# Side-chain variation in a minibinder against a ThiS family protein

The starting design is a helical minibinder of 94 residues, modelled with its first and third helices against the strands and loops of a ThiS family protein from Pseudomonadota. All structures and outcomes described here come from computation and, though plausible, have not been verified by experiment.

Target sequence: MCSDQAADTVAAGQETIRLQIKLFASLHVYLPAGAERNEVTAEYPAGITPNALLAELGVPREMAHLVLRNGVYIKPGERDQPVLVDGDAFAVWPPVAGG

Starting design: DIEDQLDAFENALRIERYYFRDLVAAGKLTPAEKRAFREVARESVANFKSALSARRAALPGDPAAAFIFRDESDRVVRRLSEAFEEMHSRLYHN

A model of the two together, with the target as the first chain:
């Protein structure tokens, strides 16, 4: 994926959103530096999708099982849509082993 | 999309139960609070089962039934997530 030109367009627009990222259970290892107690607030380009956000965090898609936007389930078919807005909480839990 | 919502519900309920056990083990719940959290879980199971039963009784292509099921099951998952996020906050002071 060659995204330098797309990133340049986003930077020129200067629009980012702040998201509260919460990664639970084994997923806490994917939190960026500066995270505390399984969460961190960070900025992302406006229009970032749930799946793009997971990719940015390095979370494998198969490990993102329960995915909530402000407590509302984001079903797999909606995760390629720009459903996230500034101030949203994005919470992810992995599949429960032994389940 | 019944399978997606069932997966979400089962995982949310399991997470809520796990945090509940942590709070009990930490001695951080009064008897009334224990009862309140257990009632959230009990109501969530009852509400999800009712929504699922209604969806399965409807005609397979009925868009109103599909919308109602999605709405009702989303509300159940939200209620459970509010409960276990509250429990998380009590454990970690956030």
């Amino acid at each position: 994926m060659c995204s330098d030109q797309a990133a340049d367009t986003v930077a020129a627009g200067q629009e980012t959103i702040r998201l509260q990222i919460k990664l639970f259970a084994s997923l806490h290892v994917y939190l960026p530096a500066g995270a505390e107690r399984n969460e961190v607030t960070a900025e992302y380009p406006a229009g970032i999708t749930p799946n793009a956000l997971l990719a940015e965090l390095g979370v494998p898609r198969e490990m993102a099982h329960l995915v909530l936007r402000n407590g509302v389930y984001i079903k797999p078919g909606e995760r390629d849509q720009p459903v996230l807005v500034d101030g949203d909480a994005f919470a992810v839990w992995p599949p429960v082993a032994g389940g | 999309d019944i399978e997606d919502q069932l997966d979400a519900f089962e995982n949310a309920l399991r997470i809520e139960r796990y945090y509940f056990r942590d709070l009990v083990a930490a001695g951080k719940l009064t008897p009334a609070e224990k009862r309140a959290f257990r009632e959230v879980a009990r109501e969530s199971v009852a509400n999800f089962k009712s929504a699922l039963s209604a969806r399965r009784a409807a005609l397979p292509g009925d868009p109103a039934a599909a919308f109602i099921f999605r709405d009702e099951s989303d509300r159940v998952v939200r209620r459970l997530s509010e409960a276990f996020e509250e429990m998380h906050s009590r454990l970690y002071h956030n």

On binder helix 1, Ala8 rests on target Tyr73, Asn11 hydrogen-bonds to target His65, Arg14 lies against target Val96, and Ile15 meets target Leu66 and Trp93. On helix 3, Arg78, Phe84 and His88 contact target Gly71, Trp93 and Phe24, respectively. Salt bridges join binder Asp1, Arg70 and Glu85 to target Lys75, Glu78 and Lys22, in that order. Each variant is made from, and compared with, the best design so far, called the reference.

1. Y92E is computed to be unfavorable. Binder Tyr92, at the end of helix 3, has no persistent contact with the target, yet the glutamate variant cannot be placed reliably. The contacts do not explain the result, and the starting design remains the reference.

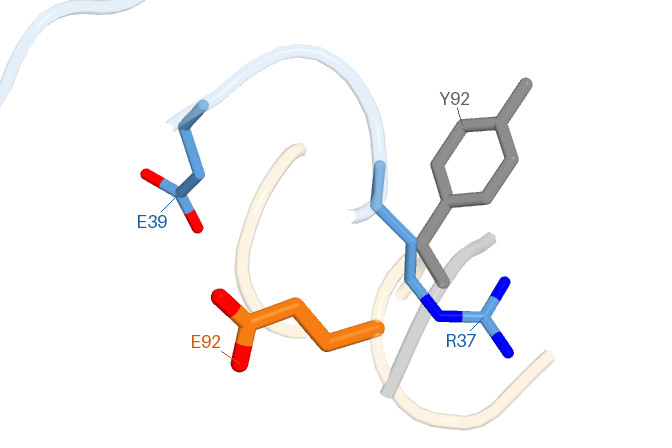
Y92E overlaid on the reference pose, with the old side chain in gray, the new one in orange, and target Arg37 and Glu39 in blue. Throughout, dashed lines are the polar contacts of just the one model drawn; the text goes by what most predictions agree on, which may be fewer bonds.

2. With N11S, predicted affinity decreases. Binder Asn11 both packs against target His65 and hydrogen-bonds to it. Serine is also polar but may be too short to do the same, although the variant's position is too uncertain to confirm this. Asn11 is kept.

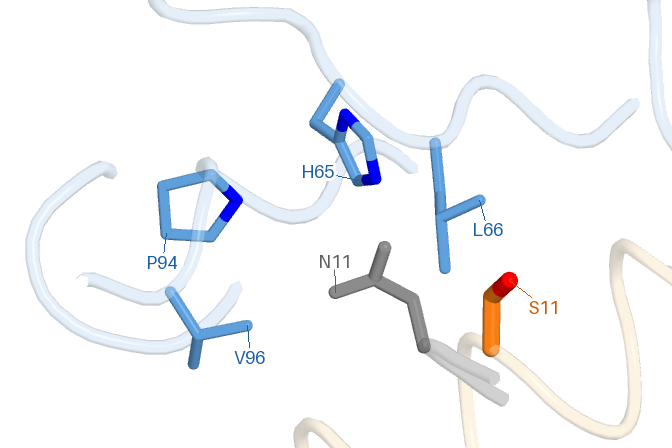
N11S with target His65, Leu66, Pro94 and Val96.

3. The D4L variant ranks lower and is set aside. Asp4, early in binder helix 1, only grazes target Tyr73, Lys75 and Pro76. Leucine gives no dependable binding geometry, and one possible cost is the loss of a negative charge near the lysine.

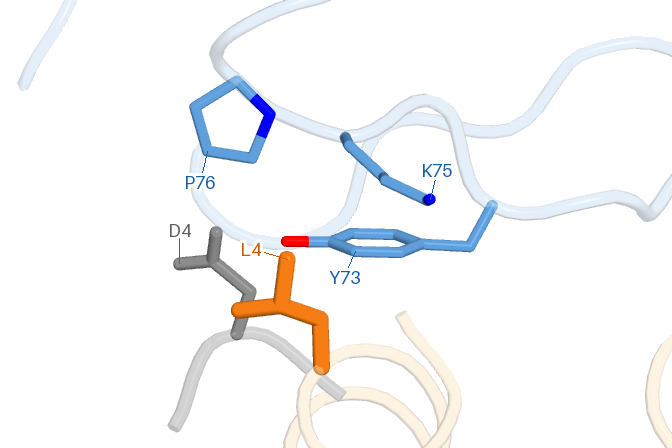
D4L beside target Tyr73, Lys75 and Pro76.

4. D4I is also computed to be unfavorable. The light contacts of binder Asp4 again give way to an uncertain placement. Since two differently branched hydrophobic residues fare alike, the loss of aspartate, which also suits the first turn of a helix, may matter more than the shape of its replacement.

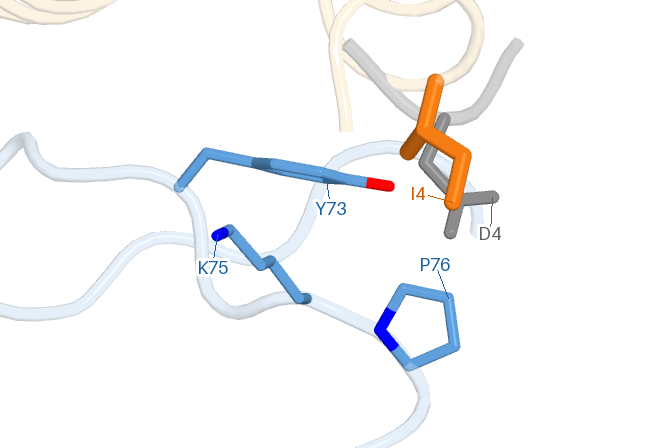
D4I beside target Tyr73, Lys75 and Pro76.

5. For D7Q+R14G+S81N, predicted affinity decreases. In the reference, binder Asp7 has no stable partner, Arg14 lies on target Val96, and Ser81 brushes target Leu68 and Gly71. Glycine removes the side chain that meets Val96 and tends to destabilize helices, but the complex is poorly defined and no single mutation can be blamed.

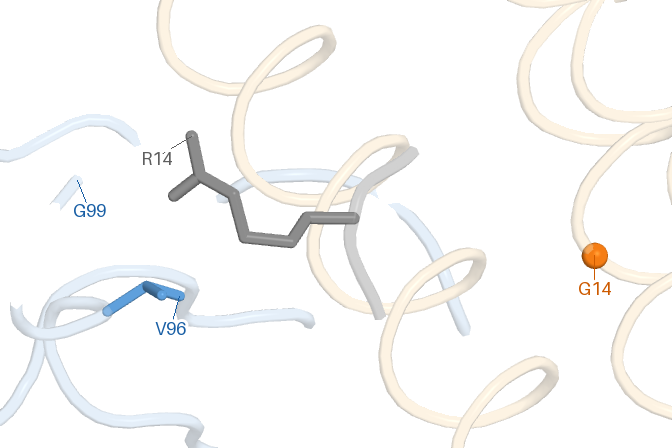
R14G superimposed on the reference pose, with target Val96 and Gly99.

6. Y92H ranks lower than the reference. Histidine retains an aromatic ring at binder position 92, but the variant finds no clear orientation on the target. With no lasting tyrosine contact to lose, the cause is not evident at the interface.

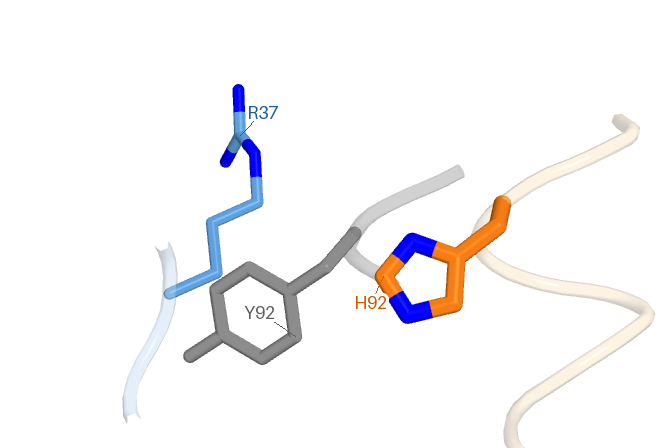
Y92H overlaid on the reference pose near target Arg37.

7. The combination D4I+A8H+N11L is computed to be unfavorable. On binder helix 1, histidine adds bulk where Ala8 sits against target Tyr73, and leucine cannot reproduce the hydrogen bond from Asn11 to target His65. The new contacts are unresolved, and because D4I ranks lower by itself, the effects of the other two mutations remain open.

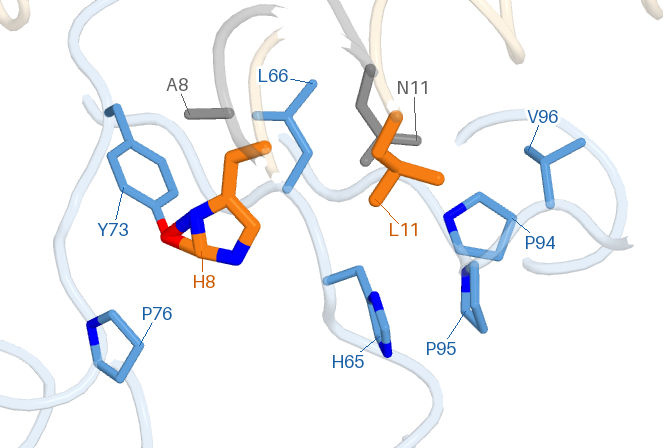
N11L and A8H among target residues including His65, Leu66, Tyr73 and Val96.

8. Y92D decreases predicted affinity. Like glutamate and histidine, aspartate leaves the binder's placement in doubt, although Tyr92 has no regular target partner. The tyrosine may support the binder's own structure, an inference that would fit all three replacements, and it is retained.

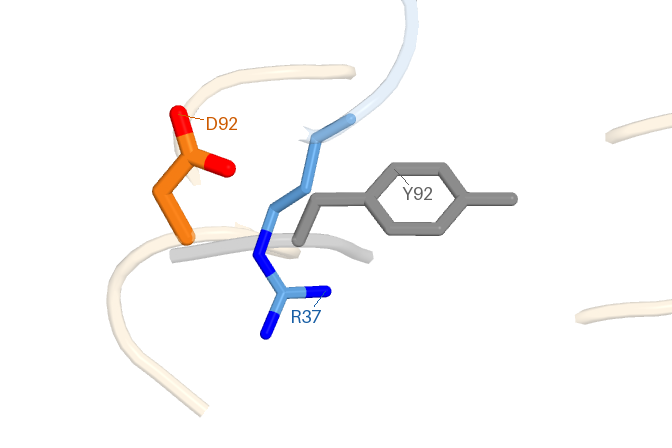
Y92D superimposed on the reference pose near target Arg37.

9. D1Q+R14Q+D74A ranks lower. Binder Asp1 loses the charge needed for its salt bridge with target Lys75, Arg14 is shortened where it meets target Val96, and Asp74 is trimmed where it skims target Val72 and Tyr73. No trustworthy arrangement emerges, and these possible costs cannot be separated.

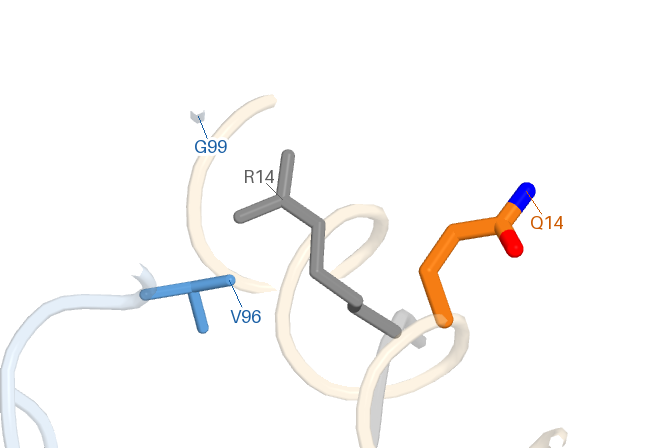
R14Q overlaid on the reference pose, with target Val96 and Gly99.

10. R70W is computed to be unfavorable. Arg70, on binder helix 3, pairs with target Glu78 but also lies near the like charge of target Lys75. Tryptophan removes attraction and repulsion together, and its own contacts cannot be established. The result suggests that the salt bridge is worth more than relief from the neighboring positive charge.

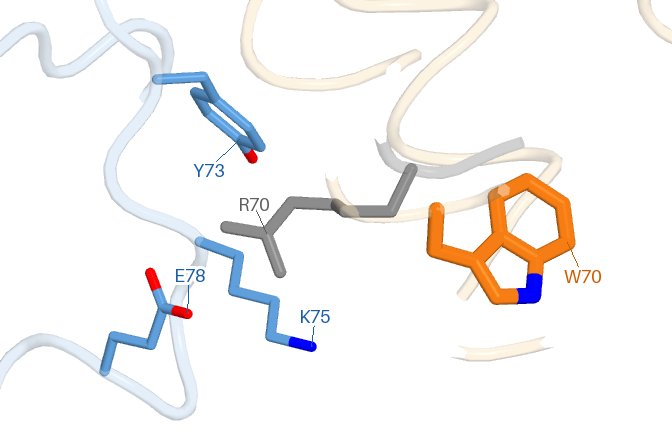
R70W superimposed on the reference pose, with target Tyr73, Lys75 and Glu78.

11. With Q5I+R14N+D74V, predicted affinity decreases. Binder Gln5 and Asp74 make only glancing contact around target Tyr73, whereas Arg14 packs against target Val96. The variant has no settled position. Every variant that shortens Arg14 has ranked lower, consistent with a need for its long aliphatic stem, but each also carries other mutations.

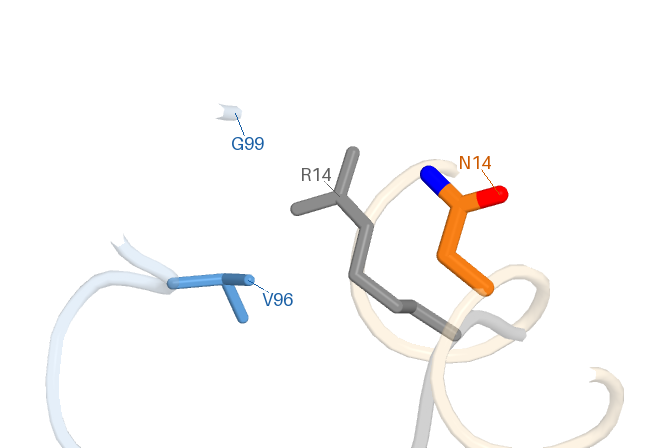
R14N overlaid on the reference pose, with target Val96 and Gly99.

12. The E85D variant ranks lower. Glu85, on binder helix 3, forms a salt bridge with target Lys22. Aspartate preserves the charge but is one methylene shorter and less suited to a helix. Reach or helix stability may therefore matter here, though the model cannot say whether the bridge survives.

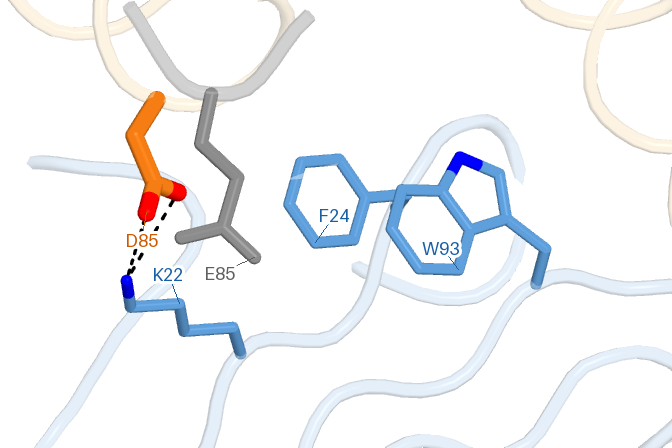
E85D with target Lys22, Phe24 and Trp93.

13. I15S+V77S+R78H is computed to be unfavorable. In the reference, binder Ile15 covers target Leu66 and Trp93, Val77 lightly touches target Leu68 and Gly71, and Arg78 rests on that glycine. The serines plausibly leave too little nonpolar surface for this patch, but the variant docks ambiguously and the individual effects are unknown.

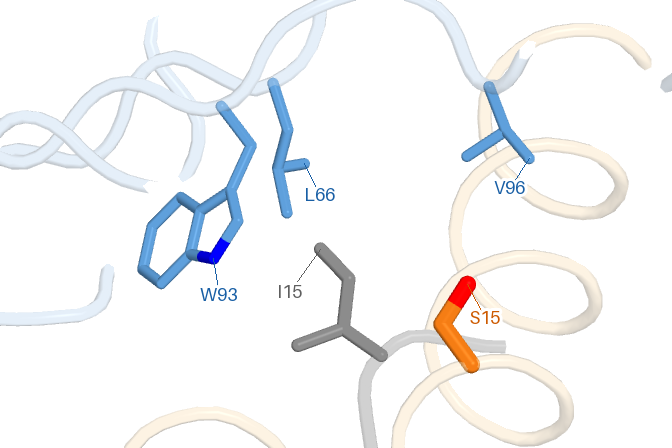
I15S superimposed on the reference pose, with target Leu66, Trp93 and Val96.

14. V77A decreases predicted affinity. Val77, on binder helix 3, has only marginal contact with target Leu68 and Gly71, yet trimming it leaves the complex ill defined. Alanine generally suits helices, so lost packing, against the target or within the binder, is the likelier explanation.

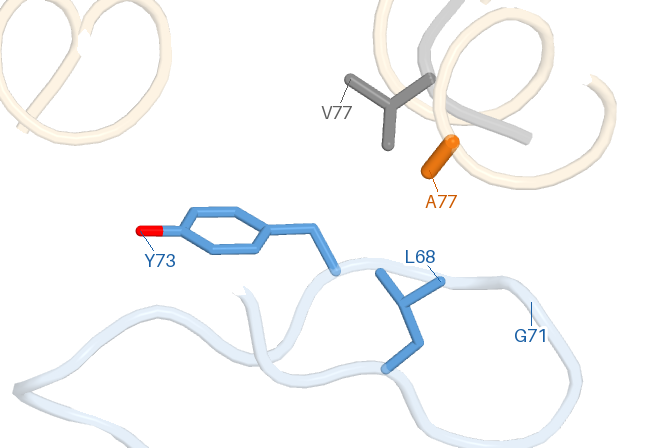
V77A with target Leu68, Gly71 and Tyr73.

15. Q5F+Y19M+N94V ranks lower. Binder Gln5 and Tyr19 just reach target Tyr73 and Phe24, respectively, and the terminal Asn94 has no consistent partner. The variant cannot be positioned with confidence, and such sparse contacts do not identify a cause.

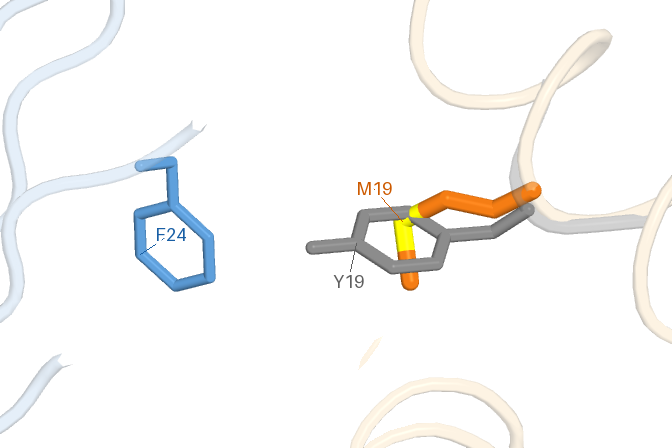
Y19M overlaid on the reference pose beside target Phe24.

16. I15R is computed to be unfavorable, so the starting design is still the reference. Binder Ile15 faces the hydrophobic side chains of target Leu66 and Trp93. Arginine yields no reliable contacts to inspect, but burying its charge against that surface would probably be costly.

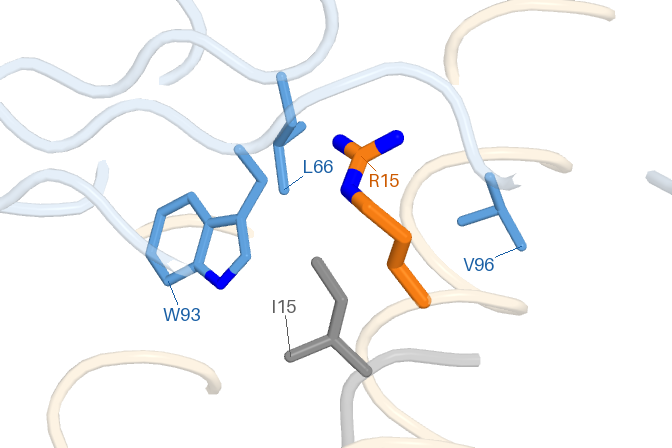
I15R superimposed on the reference pose, with target Leu66, Trp93 and Val96.

17. With D7F, predicted affinity increases greatly. Asp7, on binder helix 1, has no sustained contact, whereas Phe7 packs against target His65 and Tyr73. The phenyl ring probably helps by covering two aromatic side chains that binder Asn11 and Ala8 already touch, extending an existing patch without a charge to desolvate. This variant becomes the reference.

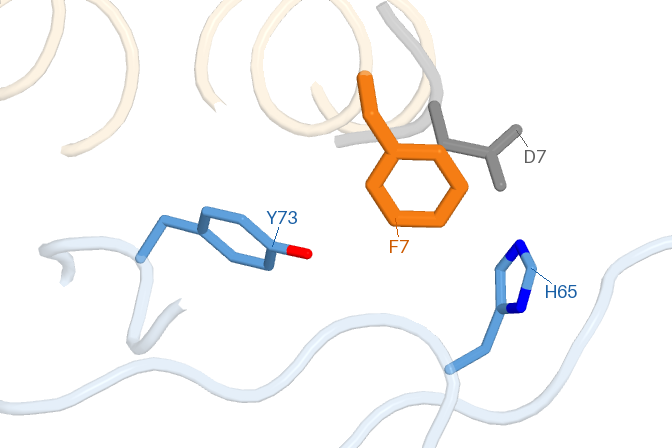
D7F with target His65 and Tyr73.

18. Y19A ranks far lower than the new reference. In the Phe7 design, Tyr19 of binder helix 1 packs against target Trp93, a contact that alanine does not maintain. Elsewhere, binder Arg78 gains a hydrogen bond to the backbone of target Asn70, and binder Phe84 gains contact with target Phe24. These gains apparently cannot make up for the missing ring, and Tyr19 is kept.

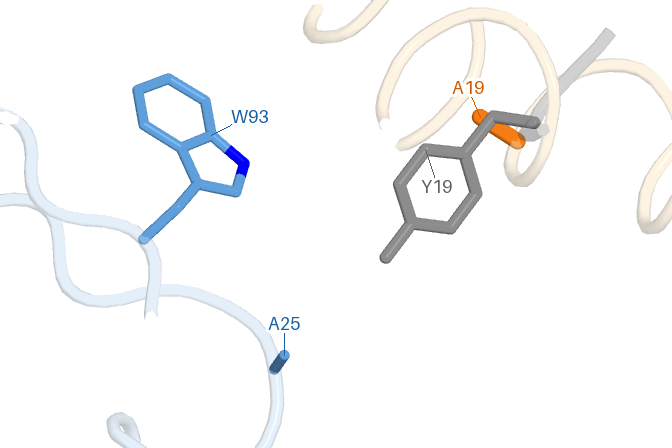
Y19A with target Ala25 and Trp93.

19. A32E+H88Y+H93F is computed to be strongly favorable. On binder helix 3, Tyr88 preserves the histidine's packing against target Phe24, Asn38 and Trp93 and its hydrogen bond to the backbone of Ala25, and now also packs against Ala25. In the binder's terminal loop, Phe93 lacks the backbone hydrogen bond that His93 makes to target Arg37, but still lies against that residue and reaches target Asn38. Binder position 32, on helix 2, has no steady partner before or after. The larger rings may cover these target loops more fully, although no mutation is tested alone. All three are carried forward.

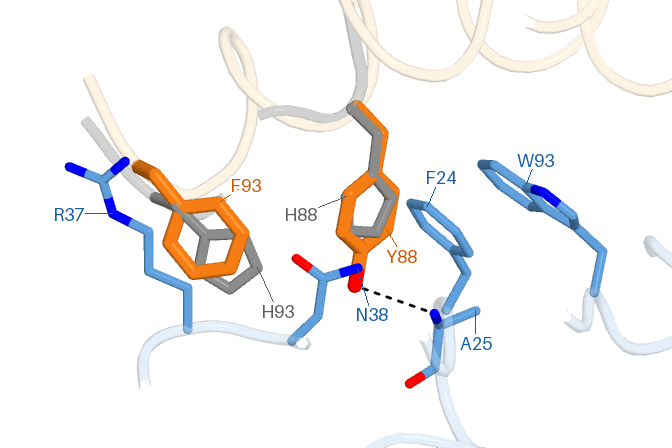
H88Y and H93F with target Phe24, Ala25, Arg37, Asn38 and Trp93.

The best design of the series carries D7F+A32E+H88Y+H93F. It ranks far higher than the starting design, and its interface is predicted with confidence.

Final design: DIEDQLFAFENALRIERYYFRDLVAAGKLTPEEKRAFREVARESVANFKSALSARRAALPGDPAAAFIFRDESDRVVRRLSEAFEEMYSRLYFN

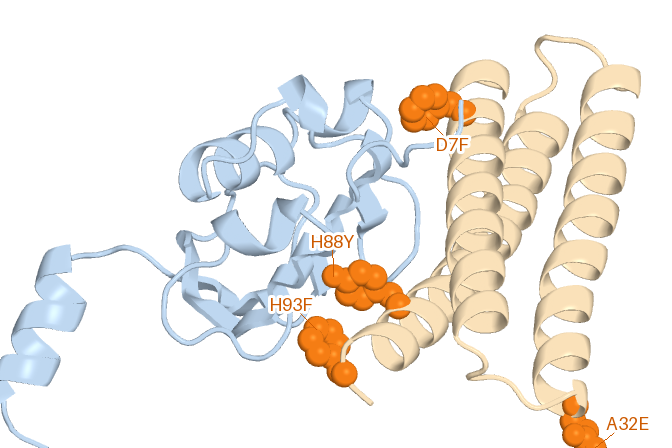
The final complex, with the target in pale blue, the binder in pale orange, and side chains that differ from the start as orange spheres.

Against this target, the predictions favor broad aromatic and hydrophobic coverage from two helices. On binder helix 1, the clearest preferences are phenylalanine at position 7 against target His65 and Tyr73, a nonpolar residue such as isoleucine at 15 against target Leu66, Trp93 and Val96, and a large ring at 19 against target Trp93. At the other end of the binder, Phe84 and Tyr88 also meet Trp93, while Tyr88 and Phe93 together cover target Phe24, Ala25, Arg37 and Asn38. The evidence for Tyr88 and Phe93 applies only to their combination with Glu32.

Around this packing, the predictions favor polar side chains of sufficient reach: binder Asn11 for target His65, binder Glu85 for target Lys22, and binder Arg70 for target Glu78. They disfavor shortening binder positions 11, 19, 77 or 85, placing arginine at 15, and exchanging the charges at 4 or 70 for hydrophobic bulk. They also favor keeping Tyr92 and, less certainly, Arg14. Sparse contact does not by itself make a position free to change, and added hydrophobic surface is favored where it reaches a suitable partner on the target.